Target, the putative AbiEi antitoxin of a type IV toxin-antitoxin system from Halanaerobium: MDPTIYNKIKNIFERNNGYARTKDILEADIHSSHLYKLQEEGDISRIKRGLYRWNGDEFNSNTELIEVSNIVPNGVICLLSALSYYDLTTTNPCKYYIAIHRDEHRPKLPDYPSISIFYFADKQFNTGIKEVDIGGVRLKYMIKRKQFVTVLD

Starting minibinder, 67 residues: SREEMEMVIYILEGVLDGFRNDPDARRQSERAIRAAERVKETGIGKAYLKRRVRNLELAVRYAVANQ

Predicted starting complex, target first:
């Protein structure tokens, strides 16, 4: 691969904390075939359609909560996952609980990590959120209000 | 701290409310809440609280899988 193009792509991942979307690459006038080549060589992994993770450890992006925040960008860490804020959970739990606004469509989710989506009303969503900076990424936790709705689909 | 445990209790009460119709998830939520209350009152027992949270996580995972 042309080293100039490689470095352009690497810089896109770096400024996005080790993640990039296909649209970010295209907006930089880089042909998407370069993503395919990087993936084949093991430099990046496709997390879901249109979302990629840099596999090297140059960017401090290896916590699963940060990856979950990229998978569900409007999501708020809730329920049992919110207990990680208080160091009461295992480092990599088997399931993540993420709240989204009730008017949002169900996000596309990968097979791993395992994510359960919960829909919250405006009142619950807007009044119980704390923001925390972890590894340069601002994560949102639902800590204050206990209102909970189980969503069956 | 006490303030932290108050927030933990609020979270656990939300889990209890959301899974109140599953007897095991309800029981494990109540146990976790009592453990958190004990930590709030005494300042000790965080390791026991972590064990209650793990048991609650397992109960909730089972309840979600059976919906």
């Amino acid at each position: 691969m042309d080293p100039t193009i490689y470095n352009k792509i690497k810089n896109i991942f770096e400024r996005n904390n080790g993640y990039a979307r296909t649209k970010d690459i295209l907006e930089a006038d880089i042909h998407s075939s370069h993503l395919y080549k990087l993936q084949e060589e093991g430099d990046i992994s496709r997390i879901k359609r249109g979302l990629y993770r840099w596999n090297g450890d140059e960017f401090n992006s290896n916590t699963e909560l940060i990856e979950v925040s990229n998978i569900v960008p409007n999501g708020v860490i809730c329920l049992l996952s919110a207990l990680s804020y208080y160091d009461l959970t295992t480092t990599n739990p088997c399931k993540y609980y993420i709240a989204i606004h009730r008017d949002e469509h169900r996000p596309k989710l990968p097979d791993y990590p395992s994510i359960s989506i919960f829909y919250f009303a405006d009142k619950q969503f807007n009044t119980g959120i704390k923001e925390v900076d972890i590894g340069g990424v601002r994560l949102k936790y639902m800590i204050k209000r206990k209102q909970f709705v189980t969503v069956l689909d | 701290s006490r303030e932290e445990m108050e927030m933990v209790i609020y979270i656990l009460e939300g889990v209890l409310d959301g899974f109140r119709n599953d007897p095991d998830a309800r029981r494990q939520s109540e146990r976790a809440i009592r453990a958190a209350e004990r930590v709030k009152e005494t300042g000790i027992g965080k390791a026991y609280l972590k064990r209650r949270v793990r048991n609650l996580e397992l109960a909730v995972r089972y309840a979600v899988a059976n919906q």

All structures and binding effects here were computed rather than measured, so experiments might show something different.

## Candidate 1: Gly18

Tryptophan in place of the binder's Gly18 reduced predicted binding relative to the starting design, the first parent. The glycine, in helix 1, had no consistent contact with the target, and the variant could not be placed reliably. The indole may have been too bulky here, and it was dropped.

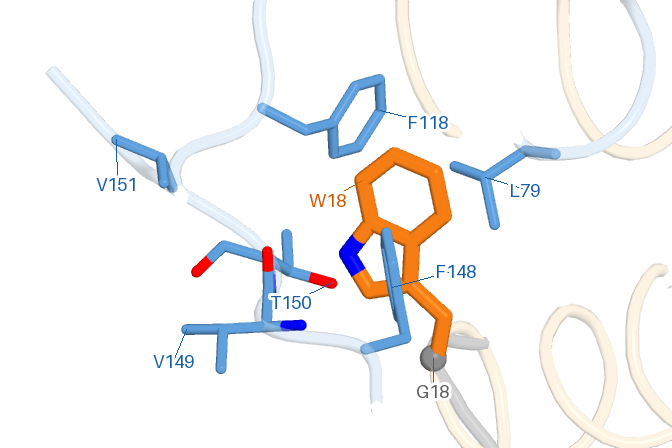
Tryptophan (orange) in place of Gly18 (gray), overlaid on the parent's pose, with target residues including Leu79, Phe118 and Phe148 in blue. Here and below, any dashes link polar atoms that lie close in one sampled model; some don't hold up in repeat predictions, and the text doesn't count them.

## Candidate 2: Val53

Leucine in place of Val53 on the binder: predicted binding went down against the parent. The valine, in helix 3, rested on target Leu83, whereas the leucine variant had no dependable binding pose. Both side chains are hydrophobic, so size or branching was the likelier problem. Valine stayed.

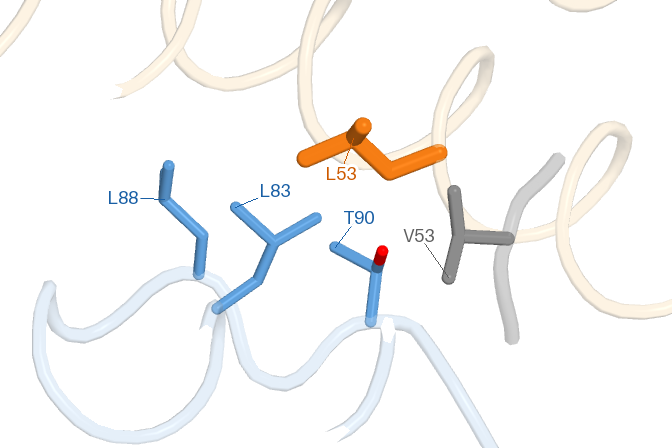
Leucine in place of Val53, with target Leu83, Leu88 and Thr90.

## Candidate 3: Arg61

With leucine in place of the binder's Arg61, the modelled interaction was reinforced. The arginine in helix 3 had lain against target Cys94. Leucine met the neighbouring Lys95, which also gained a contact with binder Val64. Removing a positive charge near that lysine, and offering its hydrocarbon stem a nonpolar partner, plausibly helped. This candidate became the parent.

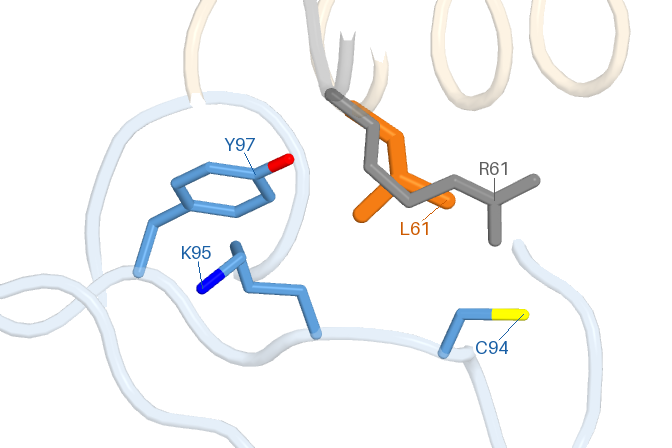
Leucine in place of Arg61, with target Cys94, Lys95 and Tyr97.

## Candidate 4: Gly18

According to the prediction, the variant with glutamine in place of Gly18 bound better than the parent. Where glycine had made no lasting contact, glutamine reached target Leu79 and Phe118. Elsewhere, binder Lys50 gained a salt bridge to target Asp87. A slender, flexible side chain apparently filled space that could not accept a rigid tryptophan. The replacement was carried forward.

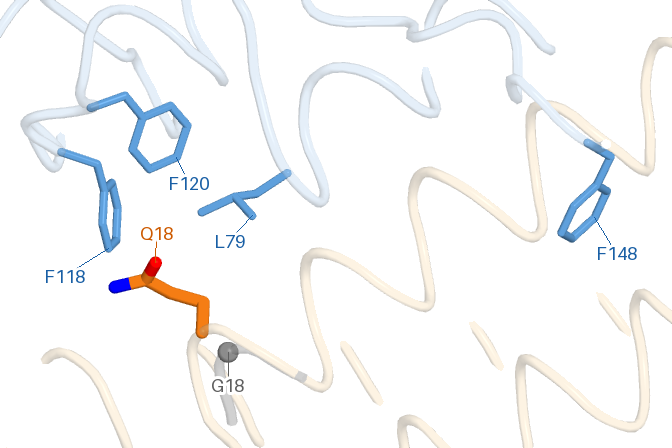
Glutamine in place of Gly18, with target Leu79, Phe118, Phe120 and Phe148.

## Candidate 5: Glu57

Leucine in place of the binder's Glu57 sharply reduced predicted binding. In the parent, this helix 3 glutamate hydrogen-bonded to target Thr90, including its backbone. Leucine cannot make such bonds, and the variant yielded no trustworthy complex. The result suggested a need for a polar group beside this target loop, and glutamate was retained.

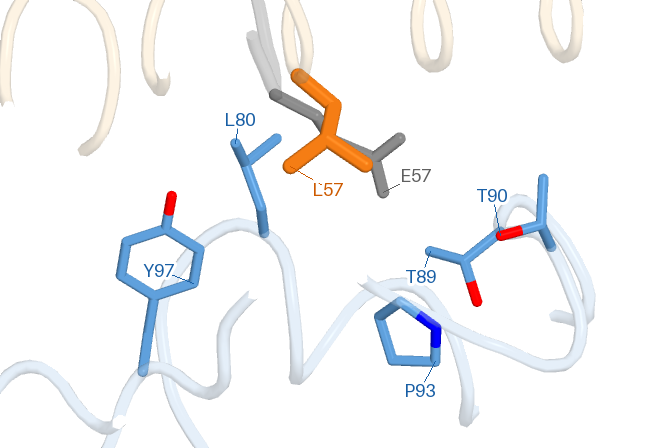
Leucine in place of Glu57, with target Leu80, Thr89, Thr90, Pro93 and Tyr97.

## Candidate 6: Phe19

Methionine in place of Phe19 on the binder: computed binding fell far below the parent's. The phenylalanine in helix 1 had leaned on target Phe118, and without it the binder's placement became uncertain. A flexible thioether probably could not reproduce the fit between two aromatic rings. The parent was kept.

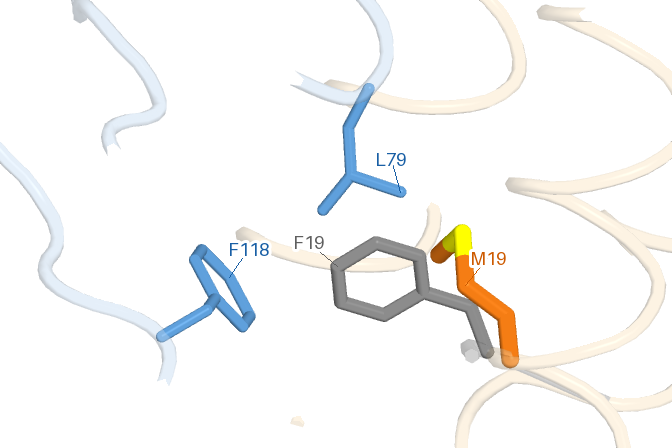
Methionine in place of Phe19, overlaid on the parent's pose, with target Leu79 and Phe118.

## Candidate 7: Leu49

With histidine in place of the binder's Leu49, the predicted interaction was severely undermined. The leucine in helix 3 had sat against target Leu88, while the variant found no convincing pose. A polar imidazole was probably a poor partner for that hydrophobic side chain. Leucine remained.

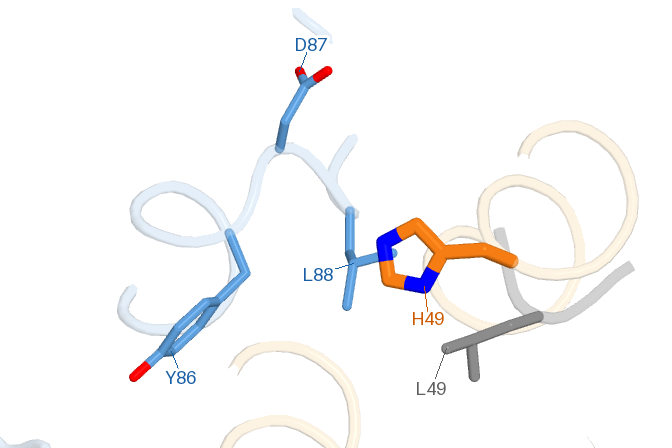
Histidine in place of Leu49, overlaid on the parent's pose, with target Tyr86, Asp87 and Leu88.

## Candidate 8: Arg54

The variant with leucine in place of Arg54 was predicted to bind far worse than the parent. This helix 3 arginine only grazed target Thr90, yet the complex could not be modelled with confidence after its replacement. So faint a contact did not explain so large a loss. Arginine was kept.

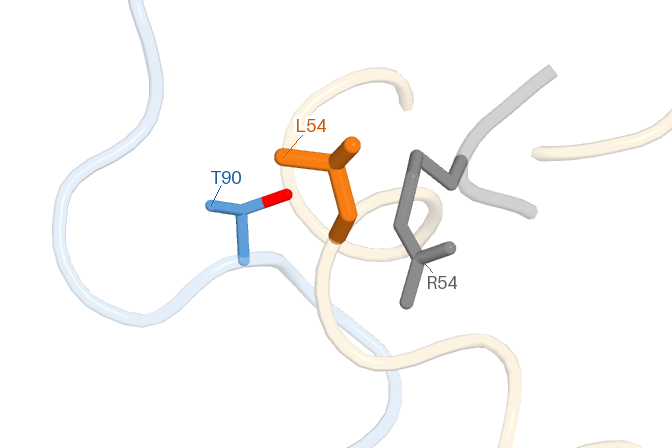
Leucine in place of Arg54, overlaid on the parent's pose, with target Thr90.

## Candidate 9: Glu57

Aspartate in place of the binder's Glu57 lowered predicted binding. Glutamate's hydrogen bonds to target Thr90 gave way to a contact with target Leu80, and the salt bridge from binder Lys50 to target Asp87 disappeared. Since aspartate has the same charge but is one methylene shorter, reach seemed to matter as well as polarity. The replacement was discarded.

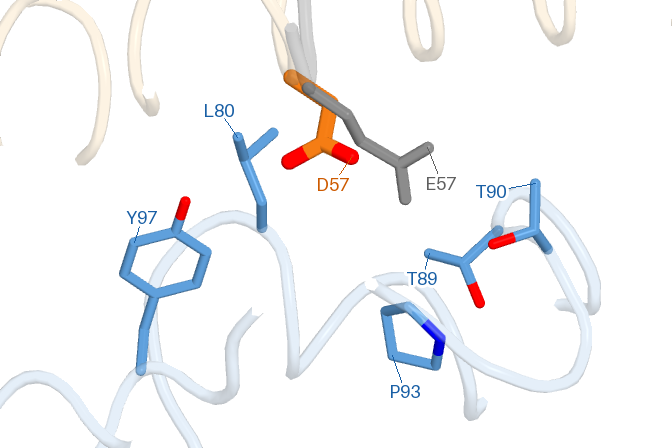
Aspartate in place of Glu57, with target Leu80, Thr89, Thr90, Pro93 and Tyr97.

## Candidate 10: Val15

Isoleucine in place of Val15 on the binder: predicted binding stayed about level with the parent's. Either side chain, projecting from helix 1, met target Leu79 and Leu80. This hydrophobic patch appeared to accommodate the extra carbon without rewarding it, so valine stayed.

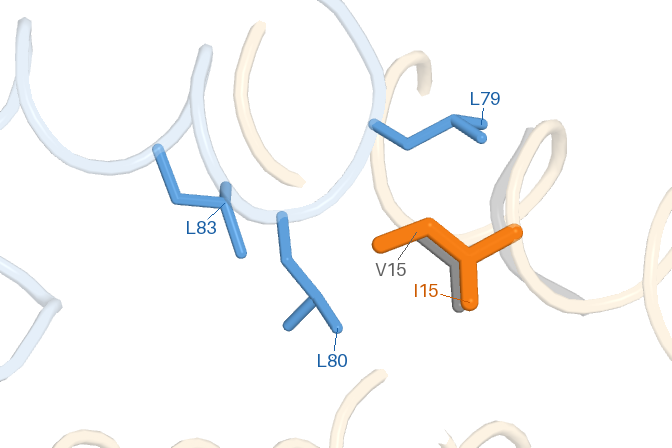
Isoleucine in place of Val15, with target Leu79, Leu80 and Leu83.

## Candidate 11: Tyr10

With glutamine in place of the binder's Tyr10, the computed interaction was strengthened. The tyrosine in helix 1 had rested against target Lys144 and Lys146, whereas glutamine hydrogen-bonded to the backbone of Arg145 between them. That arginine also gained a contact with binder Glu13 and a salt bridge with binder Asp17. Exchanging the ring for a slimmer amide may have let the helix settle against this basic loop. This candidate became the parent.

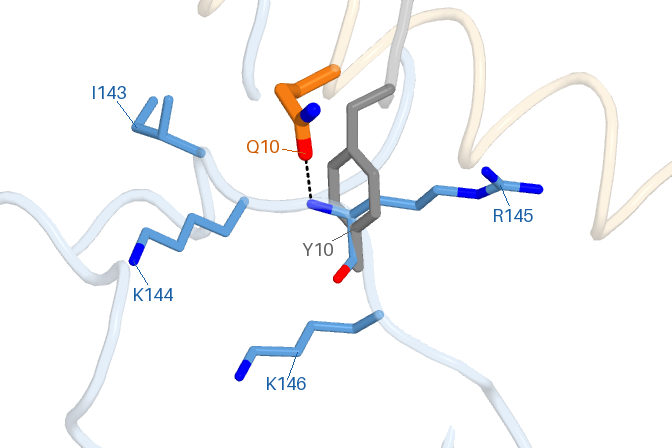
Glutamine in place of Tyr10, with target Ile143, Lys144, Arg145 and Lys146.

## Candidate 12: Val60

According to the prediction, the variant with leucine in place of Val60 bound much as the parent did. Both residues reached target Leu80 and Tyr97 from helix 3, although binder Val15 lost touch with Leu80 in the variant. The larger side chain seemed to redistribute the packing without improving it, and was not adopted.

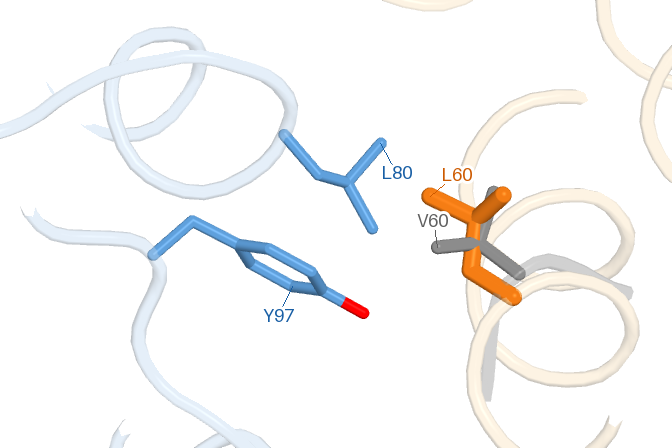
Leucine in place of Val60, with target Leu80 and Tyr97.

## Candidate 13: Asn55

Arginine in place of the binder's Asn55 did essentially nothing to predicted binding. Neither residue at this helix 3 position engaged the target consistently, so the added length and charge presumably had no partner. The parent was unchanged.

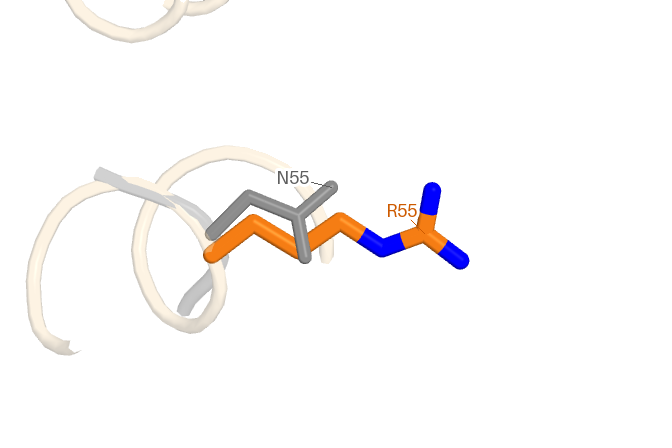
Arginine in place of Asn55, with no target residue near enough to be drawn.

## Candidate 14: Gln10

Aspartate in place of Gln10 on the binder: modelled binding was roughly flat. Aspartate preserved the hydrogen bond to the backbone of target Arg145, and binder Met7 picked up a contact with target Lys144. The backbone bond appeared to matter more than the length or charge of the residue making it. Glutamine was retained.

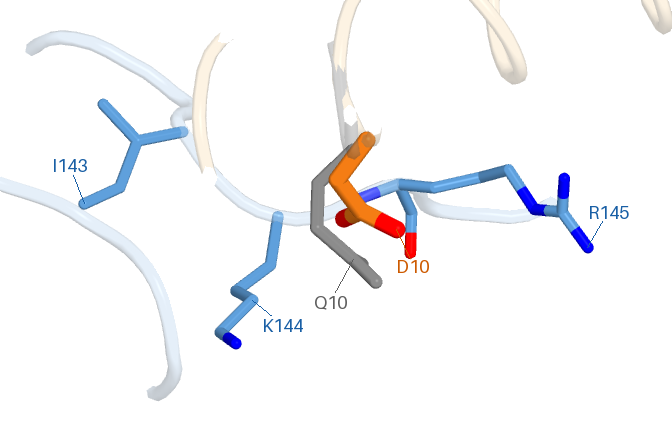
Aspartate in place of Gln10, with target Ile143, Lys144 and Arg145.

## Candidate 15: Asp17

With glutamate in place of the binder's Asp17, predicted binding was largely undisturbed. Either acid formed a salt bridge from helix 1 to target Arg145, though the variant lost binder Glu13's contact with that residue. The flexible arginine could probably adapt to either length. Aspartate stayed.

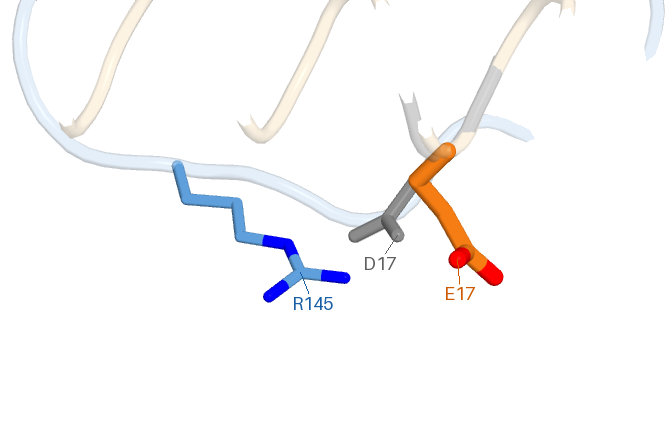
Glutamate in place of Asp17, with target Arg145.

## Candidate 16: Glu13

The variant with tryptophan in place of Glu13 was predicted to bind about as well as the parent. Tryptophan lay against target Arg145, as the helix 1 glutamate had. Aromatic rings and acids can both suit arginine, so the exchange may have been an even one. It was not carried forward.

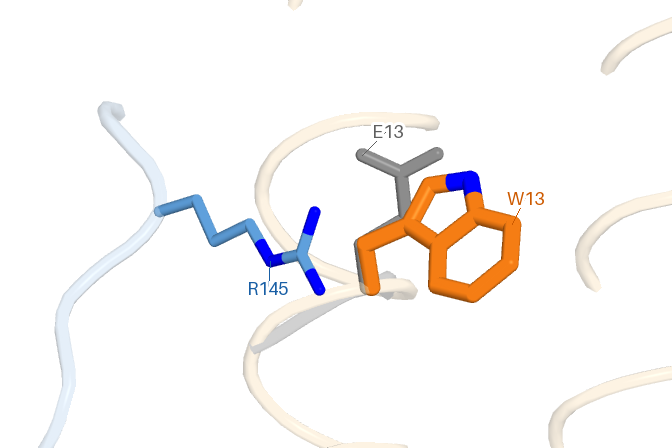
Tryptophan in place of Glu13, with target Arg145.

## Candidate 17: Asp17

Glutamine in place of the binder's Asp17 made little difference to computed binding. The salt bridge to target Arg145 vanished, leaving only glancing contacts with it and target Gln147, and binder Glu13 also lost touch with the arginine. The bridge therefore seemed to contribute little, as often happens when water competes for the charges. The parent was kept.

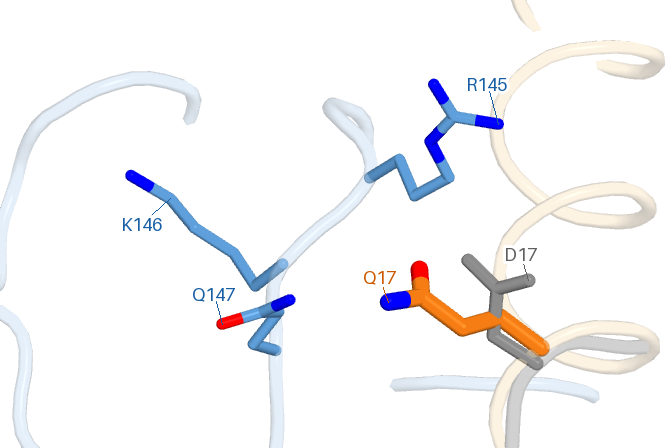
Glutamine in place of Asp17, with target Arg145, Lys146 and Gln147.

## Candidate 18: Lys50

Tyrosine in place of Lys50 on the binder: predicted binding held about steady. The lysine in helix 3 had formed a salt bridge with target Asp87, hydrogen-bonded to its backbone and lain along target Leu88. Tyrosine kept only the Leu88 contact. Either the polar bonds added little or the ring made up for them. Lysine remained.

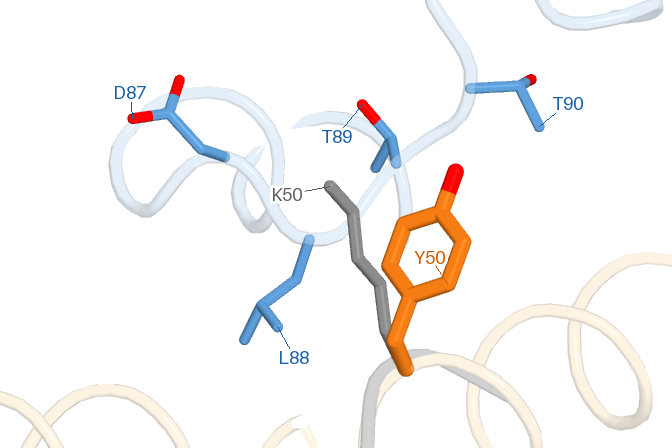
Tyrosine in place of Lys50, with target Asp87, Leu88, Thr89 and Thr90.

## Candidate 19: Glu57

With leucine in place of Glu57, now in the parent carrying Gln10, the modelled interaction was badly undermined. Here the glutamate touched target Leu80 without hydrogen-bonding to target Thr90, yet leucine again left the pose unresolved. That contact did not account for the loss, which cast doubt on hydrogen bonding as the whole explanation for candidate 5. Glutamate was retained.

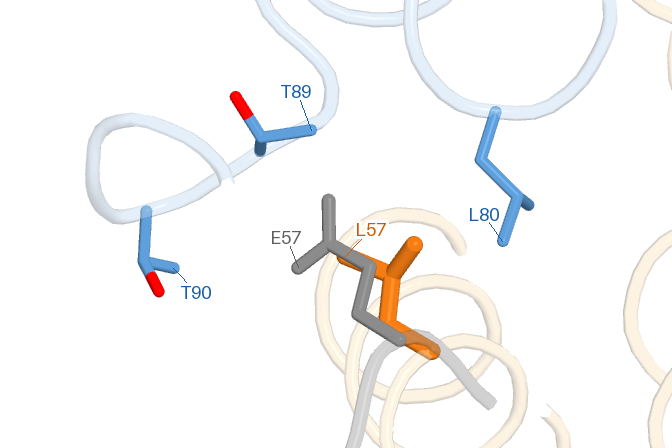
Leucine in place of Glu57, with target Leu80, Thr89 and Thr90.

## The resulting design

The best design was candidate 11: SREEMEMVIQILEGVLDQFRNDPDARRQSERAIRAAERVKETGIGKAYLKRRVRNLELAVLYAVANQ

It carried leucine in place of Arg61 and glutamine in place of both Gly18 and Tyr10. It was predicted to bind far better than the starting design, and its interface was modelled with confidence.

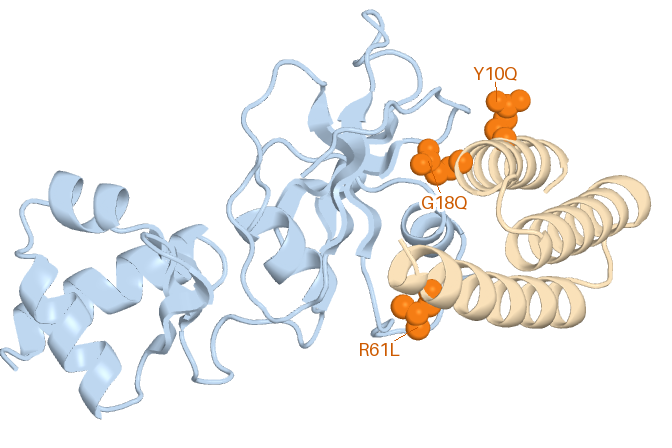
The final complex, with the target in pale blue, the binder in pale orange and the replaced side chains Gln10, Gln18 and Leu61 as orange spheres.

## What the predictions favored

The predictions favored a largely hydrophobic face built from helices 1 and 3. In helix 1, binder Ile11 nestled among target Leu79, Ala82, Leu83, Tyr86 and Ile143, flanked by binder Met7, Val8 and Val15. Of these, only position 15 was varied, and it accepted isoleucine. Replacements pointed to an aromatic ring at binder position 19 against target Phe118, leucine at 49 against target Leu88, and a compact valine at 53 against target Leu83. Position 60 accepted valine or leucine over target Leu80 and Tyr97.

The predicted gains came from around this face: glutamine at binder position 18 reaching target Leu79, Phe118 and Phe148, leucine at 61 beside target Cys94 and Lys95, and a polar residue at 10, glutamine or aspartate, bonding to the backbone of target Arg145. Binder positions 13, 17, 50 and 55 tolerated the replacements tried, even those that removed a salt bridge.

The predictions also favored keeping binder Glu57 and Arg54, although their contacts did not fully show why. The changes to avoid were leucine at either of those positions, a shorter acid at 57, tryptophan at 18, methionine at 19, histidine at 49 and the larger leucine at 53.